User: One glutamate on a strand of the target, a TusA family sulfurtransferase, is held by both chains of this antibody fragment.

Target: MAALARFLGGSLLVADFELDLRGVACPMNFVKTRLFLDKIQEGDLVTVLLDGGEPVESVSESVVQDGHTLESKSEAAEGHFKLSIRKGRF

Starting antibody: VH: QVQLVQSGAEVKKPGASVKVSCKASGYNATAQPISWVRQAPGQGIEWMGWIEFSDGDTNYAQKVQGRVTMTTDRSTSTAYMDLRSLRSDDTAVYYCARFTPIIDADDELTWTLSVWGQGTTVTVSS VL: DVVMTQSPLSLPVTLGQPASISCRSSQSSNNDNAIRYLNWFQQRPGQSPRRLIYKVSNRISGVPDRFSGSGSGTDFTLKISRVEAEDVGFYYCMQHTEGTMTFGGGTKVEIK

Modelled complex:
């Protein structure tokens, strides 16, 4: 996994990220989502880009079961989905 | 969504100073640094520097080093750019823009300027 | 000290036809200095810039698929497969390295 960065040396503040998983098939899309969430801090926000259908359902359910907060789910005009996930205590 | 709203247009004389504000609003509005750029009439975009809300850390472009001071007020979620000793070639539209880190499918980290303010026109003339 | 040079400076295009914009870096790769983080921005008339493409070829969410980016080393290209009326404006490449950034000079796309 690439190192997770706080921009330019890091901050103690809550950060936000984009995780672009368009074109990544199941199960790797939810595996990569979980692994990324494990690397960031409680309260961080990540917006995950996913192809529609099964990936959206699987990732959405998985992150909530893992104790994170799904703050929004929306479809982009070109057909992919955006999930905004707040990192929980795990 | 994060939005950036800048202060209004300014007309200044050479030798004066200008301070442009950039108010960030929305969820996690202050989570990322703010970059300042400018665009002179009929010209391209010139980077001026960035500032981190968390600790006030700055990085200034060499061309404006010594004349620029960037500050933040976390209580109002506002970034400021103060440019001193104005010259006529400082006439430009000044933009603030917010960083966003992006991780791609290959786990490579990068970033882009995701949200831009509406711009602030600064005119320096005698 | 990286300079990004765009060409052409002005690109009149017939509606529905392709457009191609070049961005070239002064920084050459002797052994490690290829540009890796090349972005593209669009600025419509009277508007602020908006992001189009990150890391050479990755389209930003919400950007139409008629936009594509390519290139490596010091030479990069933005293509619009079929120009539409809303594509009028300026296009800028931007590279970033270790917290600094440099924009290209811009290319004006207009309908002829």
């Amino acid at each position: 996994m690439a190192a997770l960065a706080r921009f330019l040396g890091g901050s103690l503040l809550v950060a936000d990220f984009e995780l672009d998983l368009r074109g990544v098939a199941c199960p790797m899309n939810f595996v990569k989502t979980r692994l990324f969430l494990d690397k960031i801090q409680e309260g961080d926000l990540v917006t995950v880009l996913l192809d529609g259908g099964e990936p959206v359902e699987s990732v959405s359910e998985s992150v909530v079961q893992d104790g994170h907060t799904l703050e929004s789910k929306s479809e982009a005009a070109e057909g992919h989905f955006k999930l905004s996930i707040r990192k929980g205590r795990f | 969504q994060v939005q950036l709203v800048q202060s209004g247009a300014e007309v200044k004389k050479p030798g004066a100073s200008v301070k442009v504000s950039c108010k960030a609003s929305g969820y996690n509005a202050t989570a990322q640094p703010i970059s300042w750029v400018r665009q002179a009439p009929g010209q391209g975009i010139e980077w001026m520097g960035w500032i981190e809300f968390s600790d006030g850390d700055t990085n200034y472009a060499q061309k404006v080093q010594g004349r620029v001071t960037m500050t933040t007020d976390r209580s109002t979620s506002t970034a400021y750019m103060d440019l001193r000793s104005l010259r006529s070639d400082d006439t430009a539209v000044y933009y603030c823009a917010r960083f966003t880190p992006i991780i791609d499918a290959d786990d490579e980290l990068t970033w882009t300027l995701s949200v831009w303010g509406q711009g602030t026109t600064v005119t320096v003339s005698s | 000290d990286v300079v990004m040079t765009q060409s052409p400076l002005s690109l009149p295009v017939t509606l529905g036809q392709p457009a191609s914009i070049s961005c070239r870096s002064s920084q050459s790769s002797n052994n490690d200095n290829a540009i890796r983080y090349l972005n593209w921005f669009q600025q419509r008339p009277g508007q602020s810039p908006r992001r189009l493409i990150y890391k050479v070829s990755n389209r930003i969410s919400g950007v139409p698929d008629r936009f594509s980016g390519s290139g490596s080393g010091t030479d990069f290209t933005l293509k619009i497969s079929r120009v539409e009326a809303e594509d009028v404006g300026f296009y800028y490449c931007m590279q970033h390295t270790e917290g600094t950034m440099t924009f290209g000079g811009g290319t004006k796309v207009e309908i002829k």

What surrounds it?

Model: That is E18, which forms a salt bridge with light R51 while the heavy CDR-H3 loop pairs with its backbone. The acidic D16 and D20 flank it. Residues labelled heavy or light are the antibody's, numbered sequentially along each chain; the rest are the target's. All structures and outcomes here are computational estimates, not measurements. Each design is compared with the template, the best one so far.

User: What does heavy G to D at position 56 do?

Model: This CDR-H2 glycine has no steady target contact. The modelled interaction stays about the same, so the template stands. The aspartate finds no partner either.

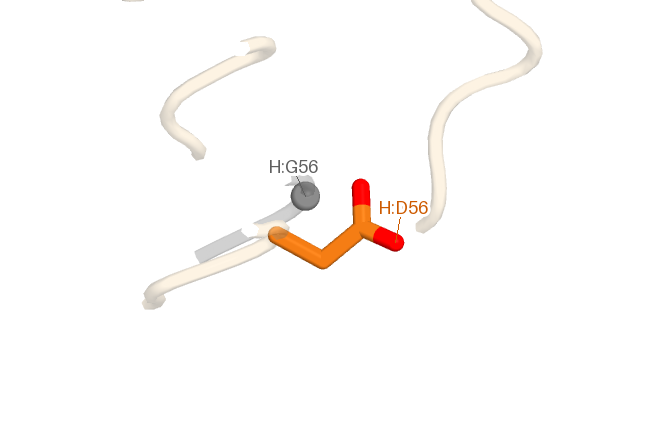
Heavy G to D at position 56, with no target nearby; close-ups show old side chains gray, new ones orange and target residues blue. Only one of the repeated predictions is pictured each time, with dashes for its possible hydrogen bonds; some don't hold up in repeat predictions, and the text doesn't count them.

User: And heavy P to D at position 33?

Model: The proline, in CDR-H1, makes no lasting contact. This is a predicted gain and becomes the template. The aspartate only grazes A2 and A3, but heavy Y27 gains a hydrogen bond to E71, and heavy N28 and T30 reach L45 and V14. The benefit may come from the loop settling differently.

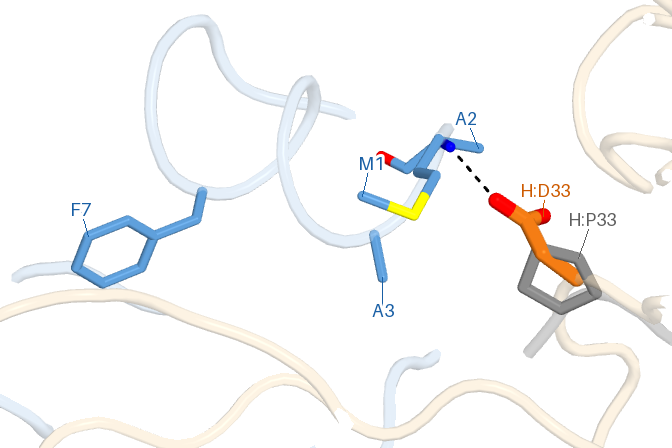
Heavy P to D at position 33, near M1, A2, A3 and F7.

User: What about heavy Q to R at position 32, I to F at 103 and W to M at 111?

Model: Heavy Q32 hydrogen-bonds to D16's backbone, heavy I103 lies against L19 and F36, and heavy W111 covers M1 and L4. The modelled interaction gets weaker, and the changes are dropped. Arginine forms a salt bridge with D16, but phenylalanine trades L19 for F17 and methionine loses touch. Lost hydrophobic packing may outweigh the new charge pair.

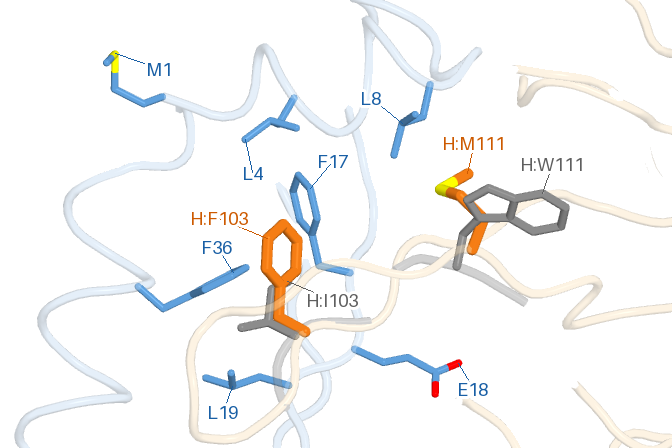
Heavy I to F at position 103 and W to M at 111, with M1, L4, F17, L19 and F36.

User: Suppose heavy Y to N at position 27 joins heavy T to S at 100 and light Y to Q at 54?

Model: Heavy Y27 touches L45 and E71, heavy T100 meets F17 and E18, and light Y54 hydrogen-bonds to D20. A large predicted loss leaves the template unchanged. No reliable pose emerges. Each side chain shrinks, plausibly removing packing, but their effects cannot be separated.

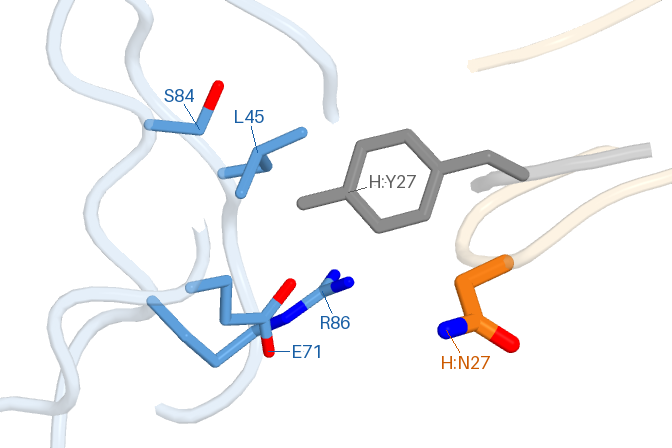
Heavy Y to N at position 27, overlaid on the template's pose near L45, E71 and R86.

User: How about heavy E to S at position 52, heavy T to F at 100 and light S to L at 61?

Model: Heavy E52 brushes A2, heavy T100 meets F17 and E18, and light S61 touches L49 and hydrogen-bonds to H80. The modelled interaction is much weaker, so none is kept. The pose shifts, with serine bonding to R6, phenylalanine against D16 and E18, and leucine against L49, A76 and K82. Leucine cannot keep the H80 bond, and the added bulk may displace the antibody.

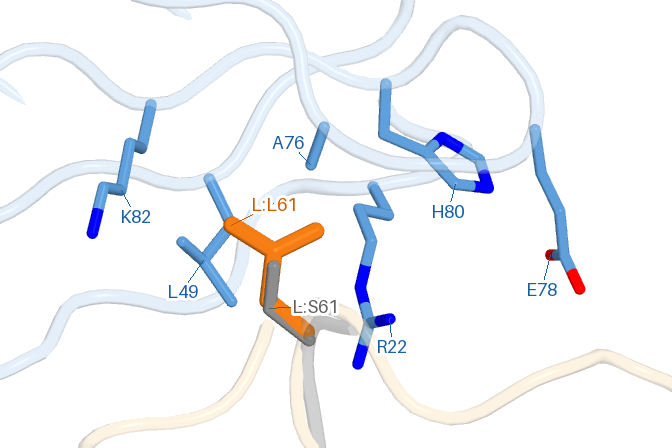
Light S to L at position 61, among L49, A76, H80 and K82.

User: What comes of heavy Q to N at position 32, E to N at 52 and D to E at 106?

Model: Heavy Q32 holds D16, heavy E52 skims A2, and heavy D106 has no steady partner. The modelled interaction gets stronger, giving a new template. Heavy N32 keeps the bond to D16's backbone, heavy N52 reaches L13, and heavy E106 stays free. A neutral amide may suit the leucine's surroundings better than an acid, though no change is isolated.

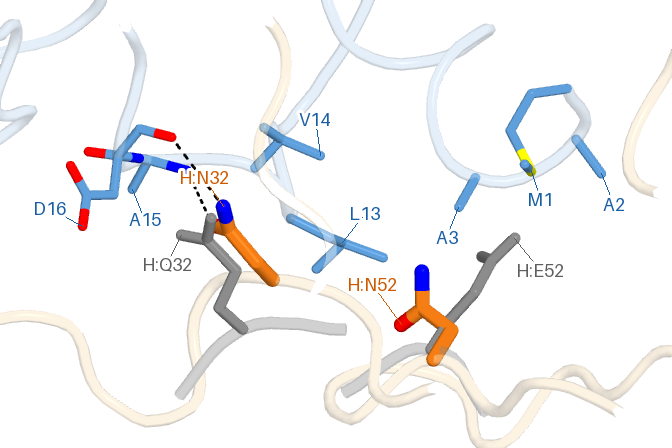
Heavy Q to N at position 32 and E to N at 52, near A2, L13 and D16.

User: And heavy D to P at position 33, with light H to I at 96 and G to T at 99?

Model: Heavy D33 and light H96 now lack steady contacts, and light G99 just reaches M1. The result is a predicted gain, and all are carried forward. In a shifted pose, proline rests against L12, L13 and V14, isoleucine meets L8, and threonine grazes L8 and G9. Nonpolar surfaces probably suit this leucine-rich loop. The proline had no partner at the start, so its value seems to depend on context.

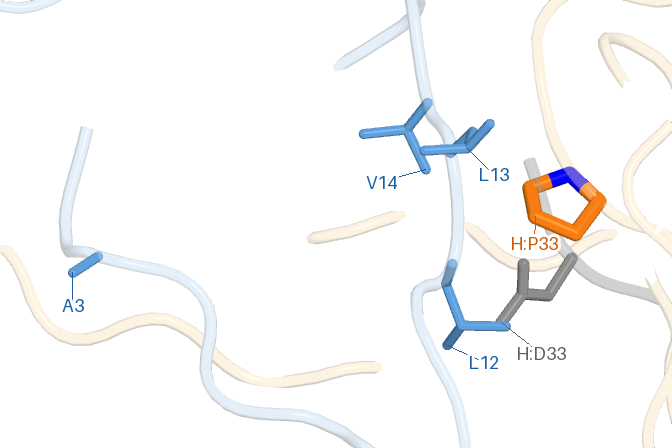
Heavy D to P at position 33, beside L12, L13 and V14.

User: What about heavy N to F at position 32, heavy P to R at 33 and light Y to K at 54?

Model: Heavy N32 bonds to the backbone of A15 and D16, heavy P33 contacts L12 through V14, and light Y54 holds D20. The predicted loss is large, and the template stays. The complex cannot be placed with confidence. Phenylalanine lacks the amide's hydrogen bonds, and arginine probably fits the hydrophobic loop poorly.

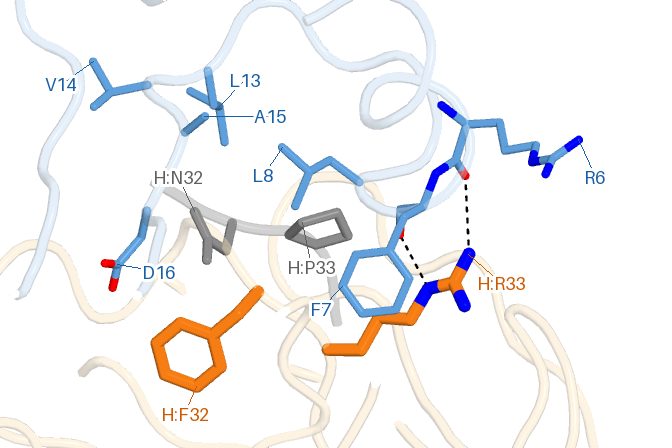
Heavy N to F at position 32 and P to R at 33, near L13, V14, A15 and D16.

User: How do heavy F to I at position 99, heavy I to V at 103 and light E to D at 98 fare?

Model: Heavy F99 touches L8, heavy I103 touches L19 and F36, and light E98 pairs backbones with L8 and G9. Predicted binding holds level, so the template remains. Isoleucine contacts L12 instead, while valine and aspartate keep their predecessors' contacts. Backbone bonds likely tolerate such conservative changes.

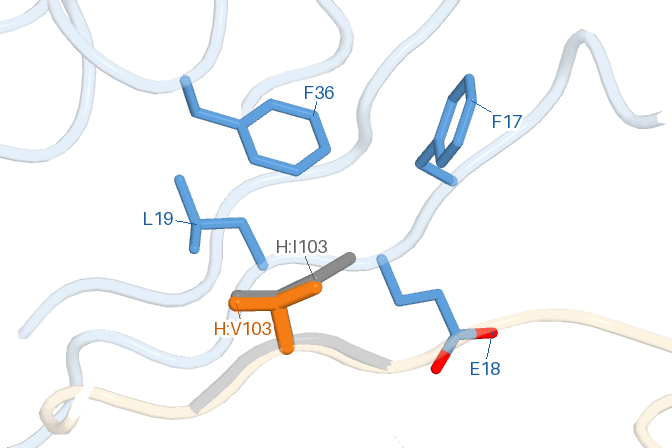
Heavy I to V at position 103, with E18, L19 and F36.

User: And heavy F to I at position 99 alone?

Model: The phenylalanine leans on L8. There is no clear predicted difference, and the change is not kept. Isoleucine again meets L12, apparently exchanging one hydrophobic contact for another.

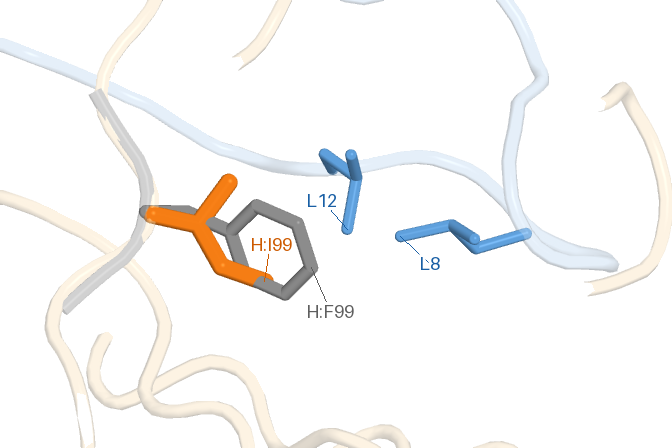
Heavy F to I at position 99, with L8 and L12.

User: What does heavy P to I at position 33 do?

Model: The proline sits against L12, L13 and V14. The modelled interaction gets far weaker, so proline stays. Isoleucine touches L8 instead, and heavy N32 loses V14 and A15. Hydrophobicity alone seems insufficient: in this pose, proline's compact ring may position its neighbours.

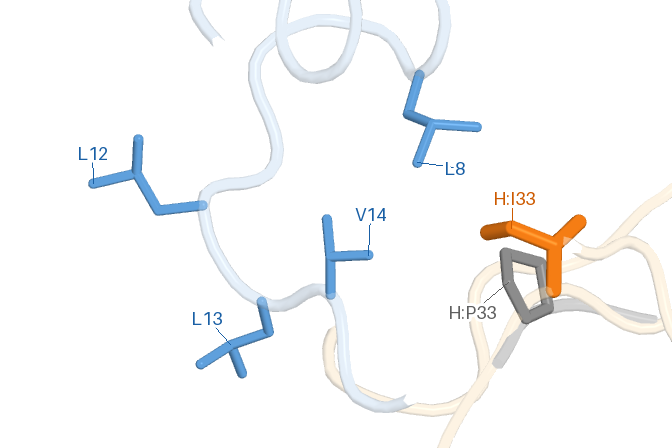
Heavy P to I at position 33, with L8, L12, L13 and V14.

User: What about heavy I to R at position 102, light I to T at 35 and light Y to K at 54?

Model: These touch E18, F7 and D20, respectively. The design brings a large predicted loss and is set aside. Arginine forms salt bridges with E18 and D20 but comes close to the like-charged R22. Both light positions lose contact, and heavy W47 and W50 lose holds on L8. The salt bridges apparently cannot compensate.

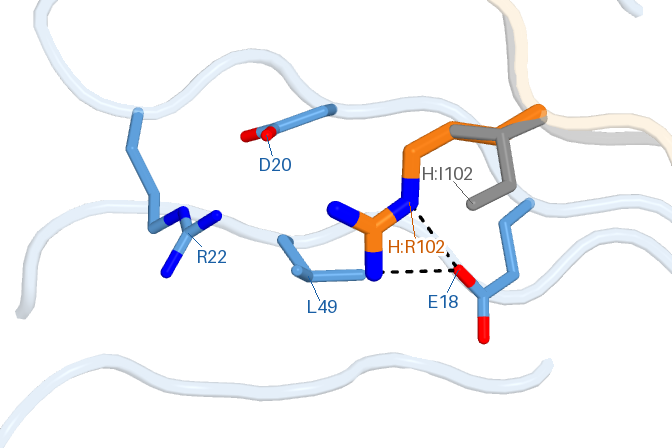
Heavy I to R at position 102, near E18, D20 and R22.

User: And heavy Y to E at position 27, light I to L at 35 and light S to N at 61?

Model: Heavy Y27 contacts L45 and E71, light I35 touches F7, and light S61 bonds to H80. The modelled interaction is essentially unchanged, and so is the template. Glutamate pairs with R86 but lies near the acidic E71, leucine loses F7, and asparagine meets L49 and bonds to A77's backbone. These trades may cancel.

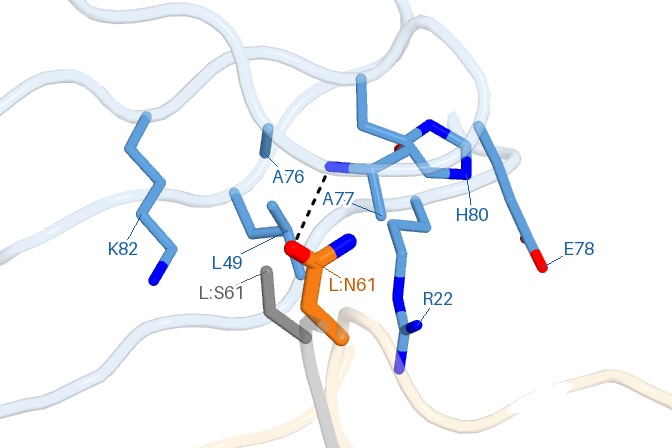
Light S to N at position 61, near L49, A77 and H80.

User: How about heavy N to L at position 28, N to Q at 32 and A to L at 105?

Model: Heavy N28 touches L45, heavy N32 holds V14 through D16, and heavy A105 bonds through its backbone to D20 and K32. Predicted binding falls sharply, and the changes are discarded. The pose moves: heavy L28 has no partner, and glutamine keeps D16 and reaches F7 but loses V14 and A15. Heavy L105 retains its bonds and adds V24, so the trouble may lie in CDR-H1.

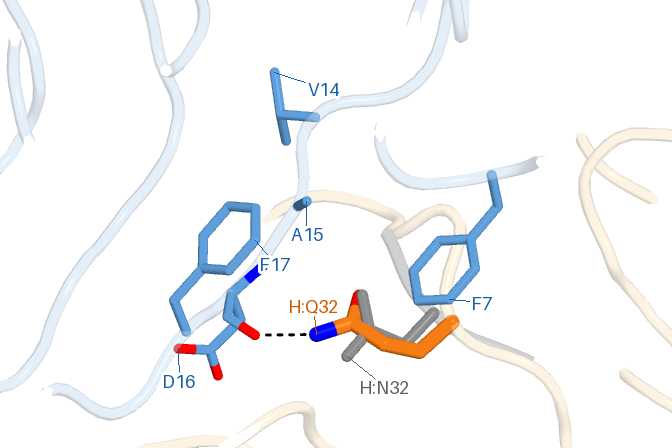
Heavy N to Q at position 32, with the template overlaid on the new pose near F7, V14, A15 and D16.

User: What happens with heavy P to V at position 33, heavy D to F at 107 and light T to Q at 97?

Model: Heavy P33 contacts L12 through V14, heavy D107 forms a salt bridge with K39, and light T97 skims F7 and L8. This is a predicted loss, so the template holds. Phenylalanine spreads across L19 and the helix from K32 to K39, while glutamine makes no steady contact. Valine moves to L8, as isoleucine does, making the missing proline a plausible cause.

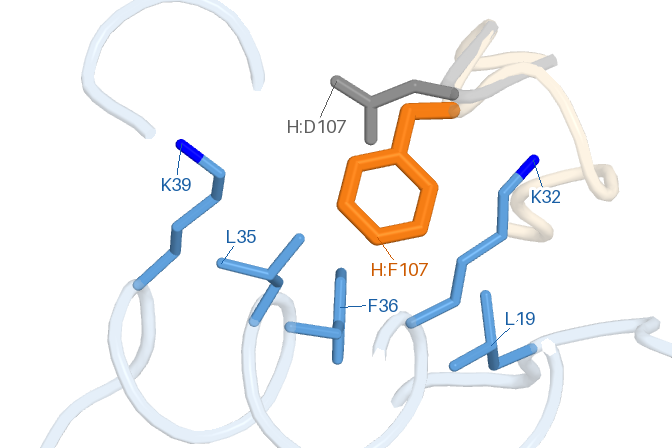
Heavy D to F at position 107, against L19, K32, L35, F36 and K39.

User: And light I to S at position 60?

Model: This CDR-L2 isoleucine only brushes E78. The modelled interaction hardly moves, and the template is retained. Serine grazes R22 and E78, suggesting a peripheral position.

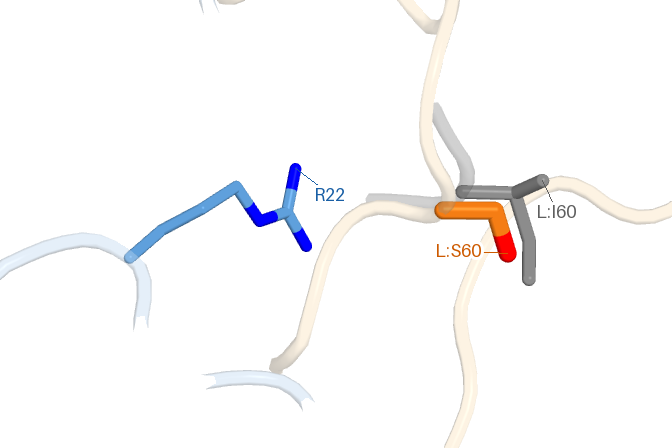
Light I to S at position 60, near R22.

User: What about heavy N to M at position 52, heavy I to H at 103 and light Y to H at 54?

Model: Heavy N52 bonds to the backbone of S11 and L13, heavy I103 contacts L19 and F36, and light Y54 holds D20. The modelled interaction weakens greatly, and nothing is kept. In an altered pose, methionine touches F7 and L13 without those bonds, heavy H103 loses L19, and light H54 loses D20. Any of these could contribute.

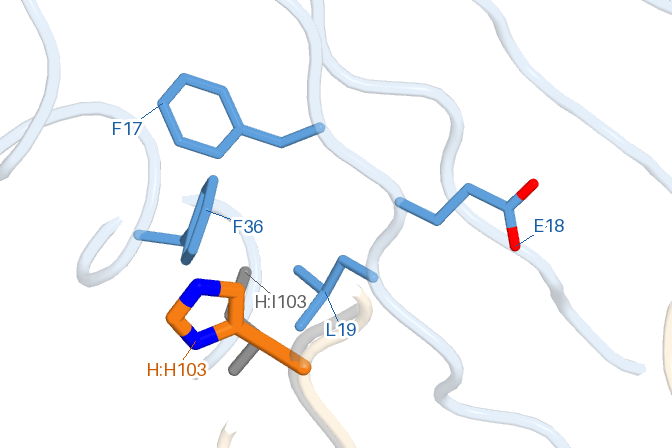
Heavy I to H at position 103, with F17, L19 and F36.

User: And heavy I to V at position 103 alone?

Model: The isoleucine contacts L19 and F36 and pairs backbones with E18 and D20. Neither a gain nor a loss is predicted, so the template stays. Valine preserves all of this, probably because it is also branched and nonpolar.

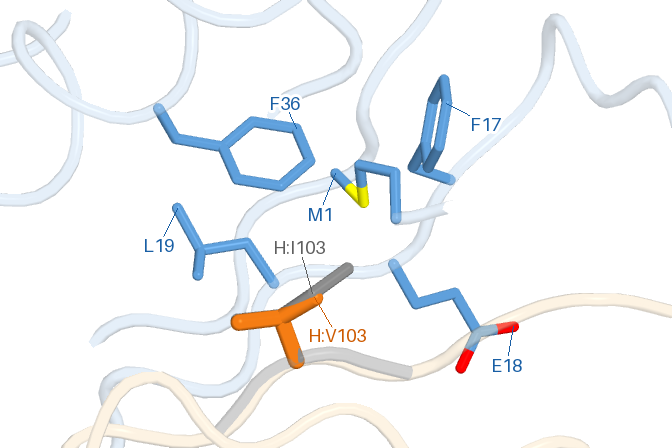
Heavy I to V at position 103, beside E18, L19 and F36.

User: Which design is best overall, and what does this target want?

Model: The best carries heavy N32, N52 and E106 with light I96 and T99, and has heavy P33 restored. Its interface is confidently modelled, and its predicted binding is far stronger than the start's.

Final antibody: VH: QVQLVQSGAEVKKPGASVKVSCKASGYNATANPISWVRQAPGQGIEWMGWINFSDGDTNYAQKVQGRVTMTTDRSTSTAYMDLRSLRSDDTAVYYCARFTPIIDAEDELTWTLSVWGQGTTVTVSS VL: DVVMTQSPLSLPVTLGQPASISCRSSQSSNNDNAIRYLNWFQQRPGQSPRRLIYKVSNRISGVPDRFSGSGSGTDFTLKISRVEAEDVGFYYCMQITETTMTFGGGTKVEIK

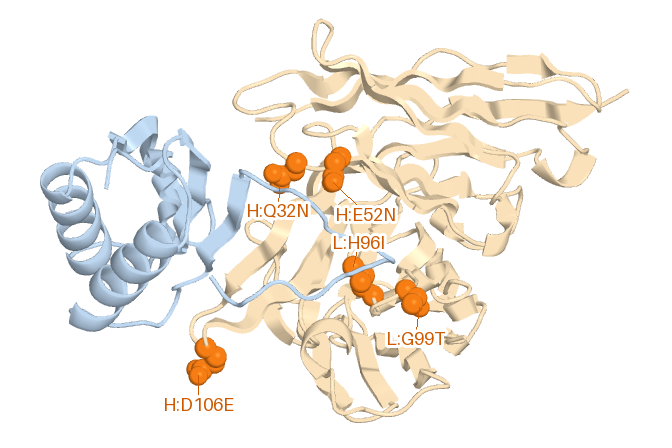
The whole final complex, target pale blue and antibody pale orange, with side chains that differ from the start as orange spheres.

The predictions favor pairing CDR-H3's backbone with E18 and D20, with isoleucine or valine at heavy 103 against L19 and F36. Heavy R98 and light R51 complement D16 and E18, and light Y54 holds D20. Every design replacing that tyrosine is predicted to be much weaker, though always alongside other changes.

For the loop from F7 to V14, they favor nonpolar cover from heavy W47, W50 and W111 and light I96, proline at heavy 33, and asparagines at heavy 32 and 52 that bond to the target's backbone. Heavy 56 and light 60 appear tolerant. They argue against replacing that proline in this pose, enlarging heavy 32 or 103, and giving up close packing for extra salt bridges.